# Replacing residues in an antibody against peptidase inhibitor I78

The target is peptidase inhibitor I78 from Erythrobacteraceae: MRIPILTSLALPLAACAGNAEPAETPADRMRQLTGGMCDADAVQNYLGRQANDEIGEEIVEKSGATILRWGPPYSNWTMDYRSNRVNVRYDAAMTITEITCG

The starting antibody Fv is: VH: EVQLVESGGGLVQPGGSLRLSCAASGFTIRDYFMHWVRQAPGKGLEWVASIVGYSGITSYADSVKGRFTISADTSKNTAYLQMNSLRAEDTAVYYCARGFELFGTDDSDSGALEYWGQGTLVTVSS VL: DIQMTQSPSSLSASVGDRVTITCRASQSIVGGLAWYQQKPGKAPKLLIYSDSNLQSGVPSRFSGSRSGTDFTLTISSLQPEDFATYYCQQEGLLRLGTFGQGTKVEIK

A model of the two together, with the target as the first chain:
Amino acid sequence: MRIPILTSLALPLAACAGNAEPAETPADRMRQLTGGMCDADAVQNYLGRQANDEIGEEIVEKSGATILRWGPPYSNWTMDYRSNRVNVRYDAAMTITEITCG
Amino acid sequence: EVQLVESGGGLVQPGGSLRLSCAASGFTIRDYFMHWVRQAPGKGLEWVASIVGYSGITSYADSVKGRFTISADTSKNTAYLQMNSLRAEDTAVYYCARGFELFGTDDSDSGALEYWGQGTLVTVSS
Amino acid sequence: DIQMTQSPSSLSASVGDRVTITCRASQSIVGGLAWYQQKPGKAPKLLIYSDSNLQSGVPSRFSGSRSGTDFTLTISSLQPEDFATYYCQQEGLLRLGTFGQGTKVEIK
């Protein structure tokens, strides 16, 4: 039986600076678990928040995505699907109204 | 035809103030993000400030926060940059640019600056 | 802040040459990247948005691409009118990202 959230995976070490490996972040764990795939359910608590660049970075981190696409009101997105992309729509008051993957 | 025309630049002493104007035509600034970007002589481009035309929400670069104020008057279709406590390093050509359309239907347009004004020169010198 | 480092800072090339300009982000960016052309005494002109989308009216000899934190602007066959300085910029919603320092392209 696997321990679901206490599995201490060795972080890939890209740095050669001889410093201690940083502690694994929640985002690193999510990416390991999902393979970098977006999980929009993990970020629905951002609905109603004011859209800004800092909130966008949080949404990318917590969804496990690697890229974000902003959606102005009434805009249409391309029909291409990307499993690593989180889409964040806002209204004219800059309030987040919809968060999806694709 | 979309046009942006900046005005209000000039020579000012350190510690002084100037107000730049960006008169827009061919579109309604209420429906767009509007930006100021500056370029010091012989240097690259630096974002300064942004405003959402409809809501009036603003954002500023750290280098100008507390000294500069961006605003918009939708009845005049004009954006403004109030610059206070000016310093020599604020010397630049200041461009007004149009960003995102708030009520647009376009896909994949994501914060790039399609339309720019001609720029107005601000010189801060003792 | 994310730093955008362009290389080379300048280059000289002949008409017909393939020119490549690179912009490297100091860390991963979550949004797209834009490329601008600026001629002396003129405002910048948008060439490429969202990494690789060609702006309307821009010649098809221009293209953009992304690989991790590296972004590339390519001019497949340099023309005399392509003499300019080129800037990359991290796109943003309200707080726009940093511009690269620029790459000056000179025609031999």

The site combines a helix carrying acidic D53, E54 and E57, strands bearing hydrophobic L68, W70, Y90 and M94, and a loop running from P72 to T78. Antibody residues are marked VH or VL and numbered sequentially along each chain, while unmarked residues belong to the target.

At the outset, VH F33, V52 and I57 gather around M94, and the CDR-H3 loop follows Y74, S75 and W77. VL V30 meets V60 and L68, VL L93 lies against W70, Y90 and M94, and the backbone of VL 93–95 hydrogen-bonds to D53.

All structures here are predictions, and every binding outcome is computed from them rather than measured. Each round is compared with the parent sequence, the best design up to that point.

## Round 1: VH F100R

VH F100R is predicted to boost binding greatly. The phenylalanine only grazes Y90, whereas arginine rests against W70. Its flat, positive guanidinium group suits a tryptophan ring, which may explain the gain. VL L94 also picks up packing with N52, and VL R95 with D53. The replacement joins the parent sequence.

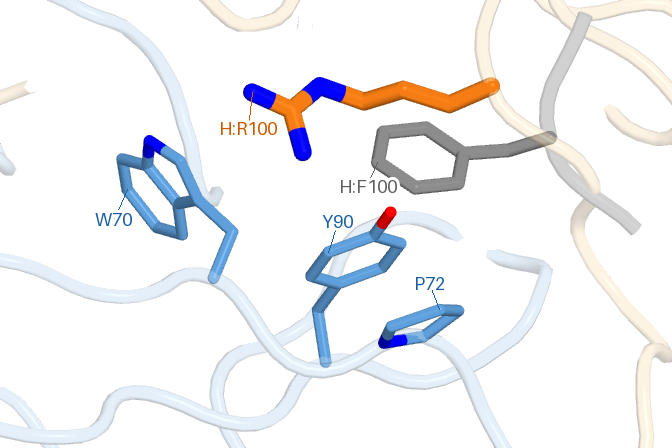
VH F100R near W70, P72 and Y90, with the old side chain gray, the new one orange and target residues blue. Dashes in these pictures mark polar contacts in a single prediction; the text follows the consensus of the predictions, so the two can differ.

## Round 2: VH S55G, L102F, F103S and VL R95M

With VH S55G, L102F, F103S and VL R95M, the modelled interaction gets much weaker, and no reliable pose emerges. Serine removes the VH F103 ring that lay against Y74 and A92, and methionine cannot keep VL R95's salt bridges to E54 and E57. Either loss could matter, but neither is tested alone. The set is dropped.

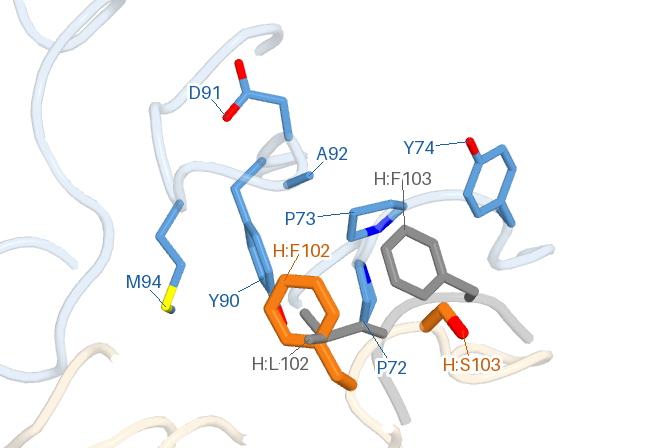
VH L102F and F103S beside P72, P73, Y74, Y90 and A92.

## Round 3: VH Y54N, L102S and VL I29T, L93M

The combination of VH Y54N, L102S and VL I29T, L93M comes out far behind in the prediction and is discarded. The model cannot place it with confidence. In the parent, VH Y54 covers A92, and VL L93 nestles among A51, N52, W70, Y90 and M94. Flexible methionine may fill that space less well than branched leucine, though the other replacements could equally be responsible.

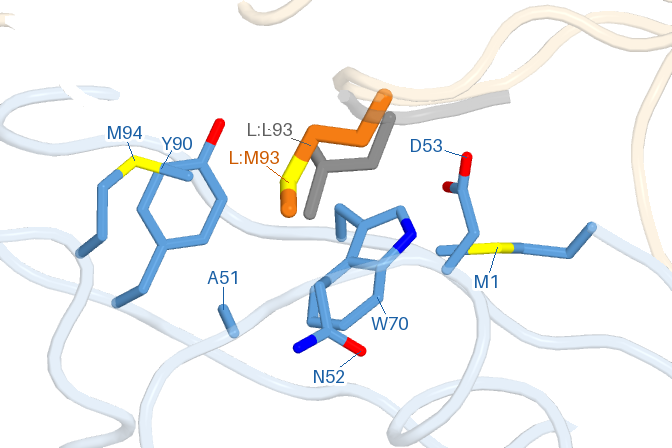
VL L93M among A51, N52, D53, W70, Y90 and M94.

## Round 4: VL V30I

The VL V30I variant is predicted to bind more tightly. Valine contacts E57 and V60 and forms a backbone hydrogen bond with L68. Isoleucine keeps all this and adds packing against G56 and L68, so its extra carbon probably fills spare room between helix and strand. It is carried forward.

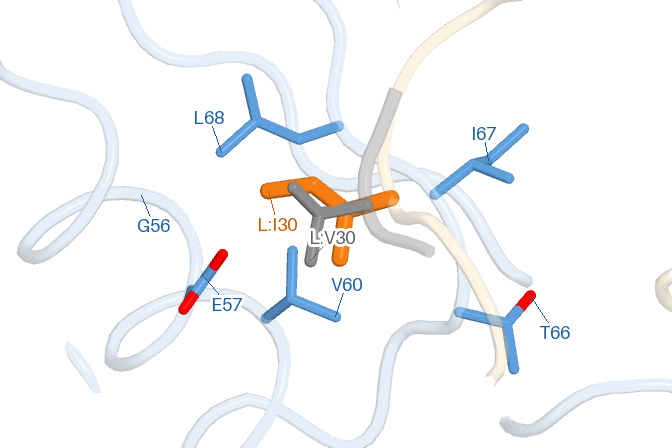
VL V30I beside G56, E57, V60 and L68.

## Round 5: VL S28Q

VL S28Q leaves predicted binding about the same. Neither serine nor the longer glutamine makes lasting contact with the target, so the parent keeps serine.

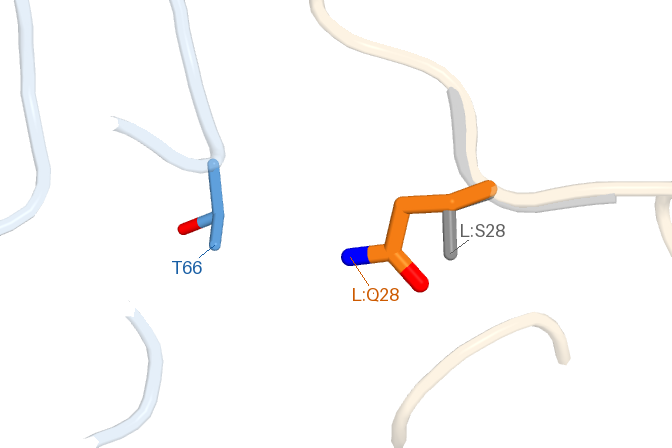
VL S28Q near T66.

## Round 6: VL I30L

VL I30L is predicted to diminish binding. Leucine retains G56, E57, V60 and the backbone hydrogen bond, but no longer packs against L68. The two side chains are isomers, which suggests that the position of the branch matters here. Isoleucine stays.

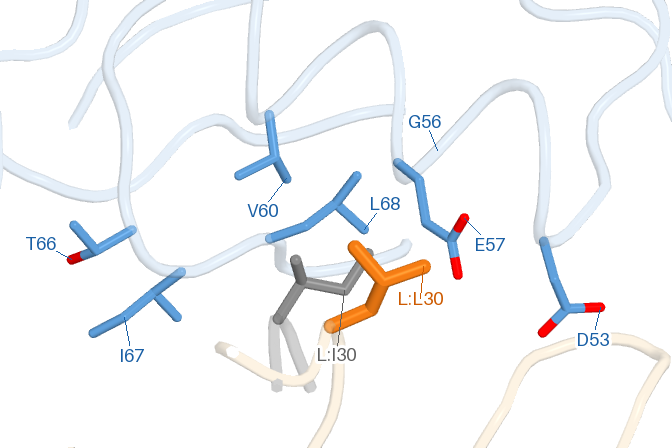
VL I30L beside G56, E57, V60 and L68.

## Round 7: VH G104L, D109L and VL I30M, R95D

Together, VH G104L, D109L and VL I30M, R95D are predicted to destabilize the complex severely. VL D95 gives up the salt bridge to E54 and puts a negative charge beside D53, making repulsion a plausible contributor. VL M30 preserves isoleucine's contacts, VH L104 only skims the target loop, and VH L109 loses hold of P72. The VH R100 contact with W70 and the VH T105 hydrogen bond to N76 also vanish. None of these replacements is kept.

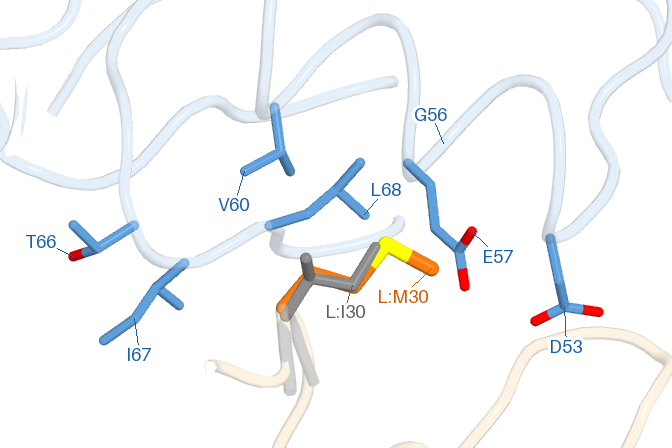
VL I30M near D53, G56, E57, V60 and L68.

## Round 8: VH D109H

The modelled interaction is essentially unchanged by VH D109H. Aspartate sits against P72, while histidine just brushes W70, so the P72 contact seems dispensable. The parent is retained.

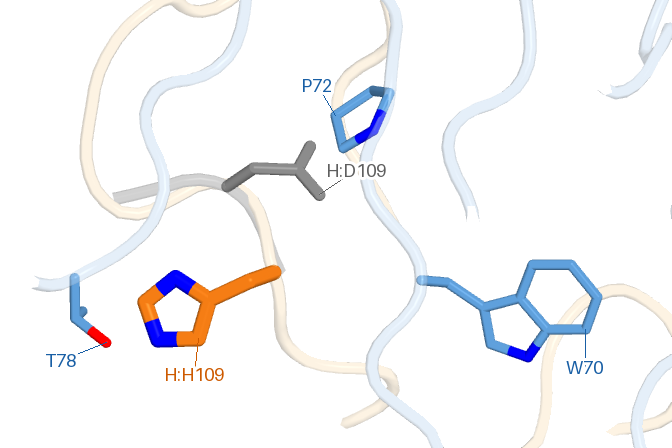
VH D109H near W70, P72 and T78.

## Round 9: VH R30E

VH R30E comes out level in the prediction and is not adopted. Neither residue engages the target steadily, which probably explains why reversing the charge matters so little.

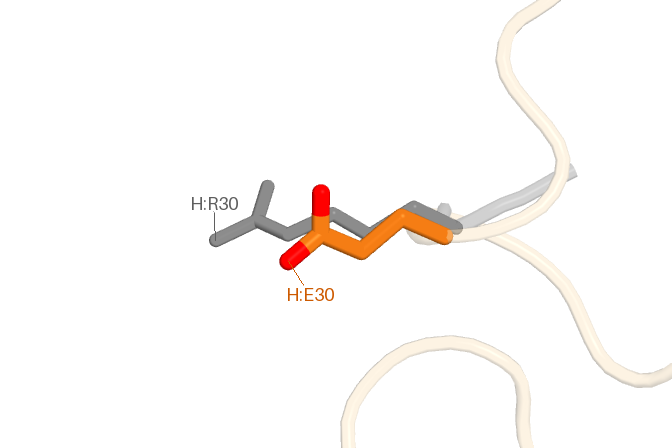
VH R30E, with no target residue close enough to be drawn.

## Round 10: VH R100M

With VH R100M, the antibody is predicted to bind far more weakly. Methionine leaves W70 and has only glancing contact with P72 and Y90. Although VH F103 gains P73, VH F33 loses Y90, VH D109 loses P72, and the VH T105 hydrogen bond to N76 breaks. Both phenylalanine and methionine trail arginine, suggesting that hydrophobic bulk is not enough and that arginine helps seat the surrounding loop. It remains in place.

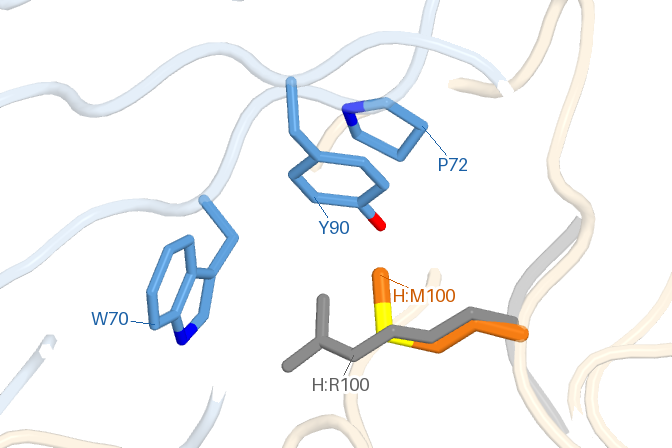
VH R100M near W70, P72 and Y90.

## Round 11: VH F33Y, S55M, D106Y and VL G92R

VH F33Y, S55M, D106Y and VL G92R together sharply diminish predicted binding, leaving no trustworthy model of the complex. Tyrosine adds a hydroxyl where VH F33 meets Y90 and M94, and the other replacements enlarge residues that lie at the fringe of contact. Crowding is possible, but the contacts cannot establish a cause. The parent stands.

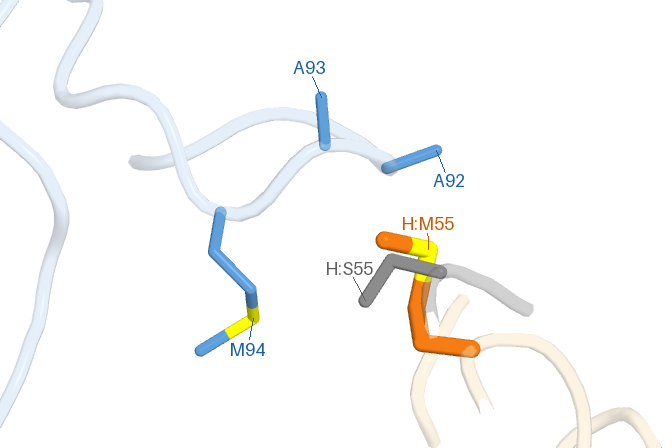
VH S55M beside A92, A93 and M94.

## Round 12: VH V52I, D107S and VL L93T, R95V

The variant with VH V52I, D107S and VL L93T, R95V falls far behind in the prediction and is set aside. Its placement on the target is uncertain. Threonine offers less hydrophobic surface than VL L93, and valine cannot replace the VL R95 salt bridge to E54. The VH replacements also alter residues touching M94 and W77, so the blame cannot be assigned.

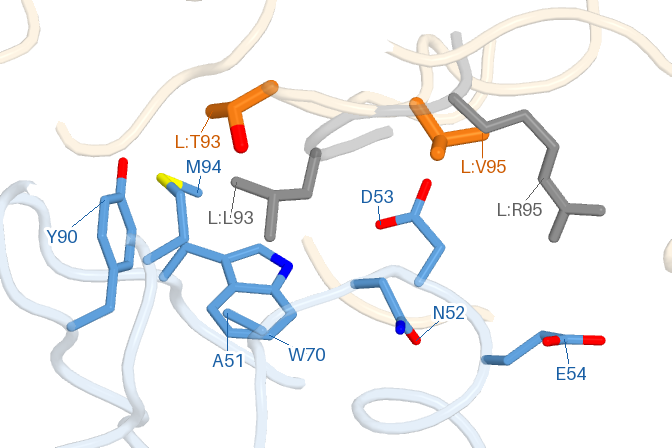
VL L93T and R95V near D53, E54, W70, Y90 and M94.

## Round 13: VL L94D

VL L94D is predicted to destabilize the complex greatly, and no dependable pose is found. The leucine's backbone hydrogen-bonds to D53, so aspartate would bring a negative charge close to an acidic helix. Repulsion, perhaps with the loss of nonpolar surface, is a likely explanation. The parent keeps leucine.

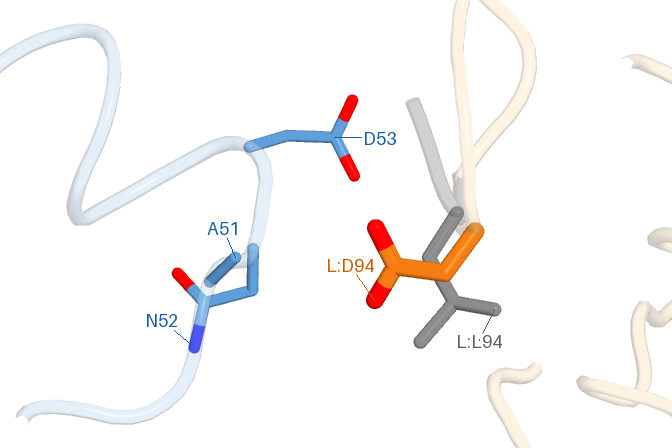
VL L94D, laid onto the parent's pose, near A51, N52 and D53.

## Round 14: VL R95K

Predicted binding holds steady with VL R95K. Lysine reproduces arginine's packing and backbone hydrogen bond with D53, along with the salt bridge to E54, while VH S55 gains contact with A93. Either long, positive side chain appears to serve, and arginine is retained.

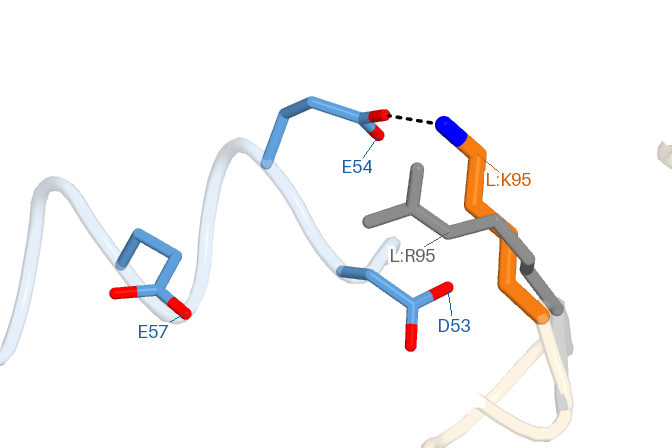
VL R95K facing D53, E54 and E57.

## Round 15: VL G31S

VL G31S makes no appreciable difference to the modelled interaction. Glycine has only faint contact with L68, and serine finds no steady partner. The parent is unchanged.

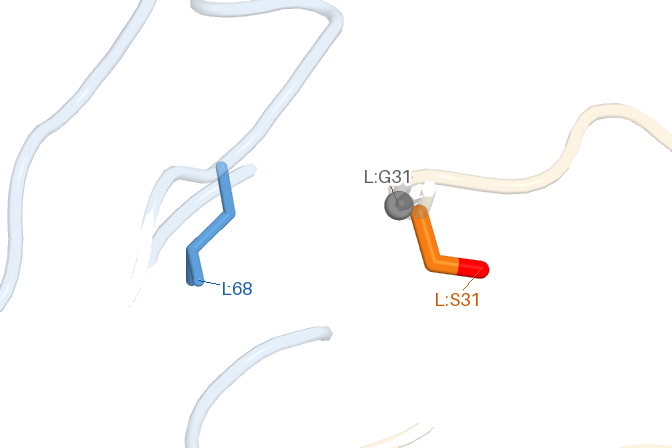
VL G31S near L68.

## Round 16: VH F103Y, G104I and VL G31L, L94I

With VH F103Y, G104I and VL G31L, L94I, the modelled interaction gets stronger. VH Y103 keeps Y74 and trades A92 for P73. VH I104 lies against P72 and forms a backbone hydrogen bond with S75. VL L31 reaches L68 and W70, where glycine and serine offered little, and VL I94 adds N52 and M94 while holding its hydrogen bond to D53.

VH L102 also settles against P73 and A92, although VH F33 loses Y90 and VH R100 loses W70. Broader hydrophobic coverage probably outweighs these losses, but no single replacement can take the credit. All are kept.

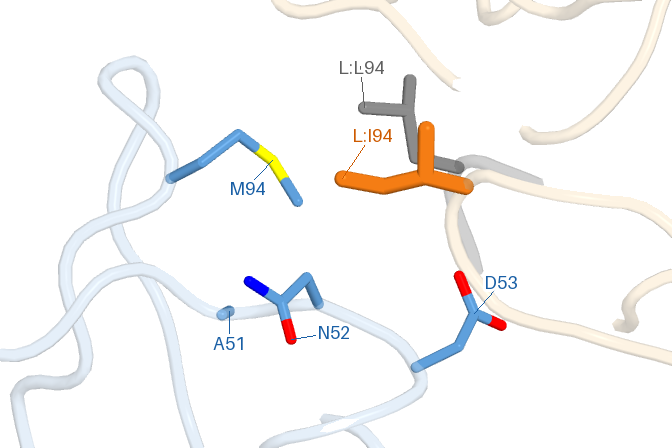
VL L94I beside A51, N52, D53 and M94.

## The resulting design

The best design overall is: VH: EVQLVESGGGLVQPGGSLRLSCAASGFTIRDYFMHWVRQAPGKGLEWVASIVGYSGITSYADSVKGRFTISADTSKNTAYLQMNSLRAEDTAVYYCARGRELYITDDSDSGALEYWGQGTLVTVSS VL: DIQMTQSPSSLSASVGDRVTITCRASQSIILGLAWYQQKPGKAPKLLIYSDSNLQSGVPSRFSGSRSGTDFTLTISSLQPEDFATYYCQQEGLIRLGTFGQGTKVEIK

It carries VH F100R, F103Y and G104I with VL V30I, G31L and L94I. It is predicted to bind far more tightly than the starting antibody, with a confidently modelled interface.

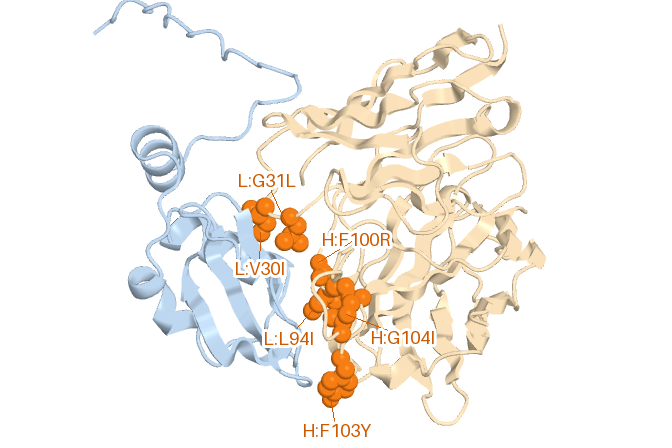
The final complex, with the target pale blue, the antibody pale orange and side chains that differ from the start as orange spheres.

## What this target wants from a binder

The predictions favor nonpolar side chains across the hydrophobic face. VL L93 spans W70, Y90 and M94, while VH F33, V52 and I57 surround M94. Beside V60 and L68, isoleucine at VL 30 does better than valine or leucine. Leucine at VL 31, isoleucine at VL 94, and VH Y103 and I104 along the P72–S75 loop are favored as a group.

At VH 100, the models strongly prefer arginine to phenylalanine or methionine, even though its W70 contact is absent from the final design. At VL 95, arginine and lysine suit the acidic helix about equally. Backbone hydrogen bonds to D53, L68, S75 and N76 complete the interface.

The predictions argue against negative charge near D53, clearly at VL 94 and tentatively at VL 95. Replacing VL L93 or removing the positive charge at VL 95 also looks risky, though both are tested only in combinations. The replacements tried at VH 30 and VL 28, which lack steady target contact, offer no predicted gain.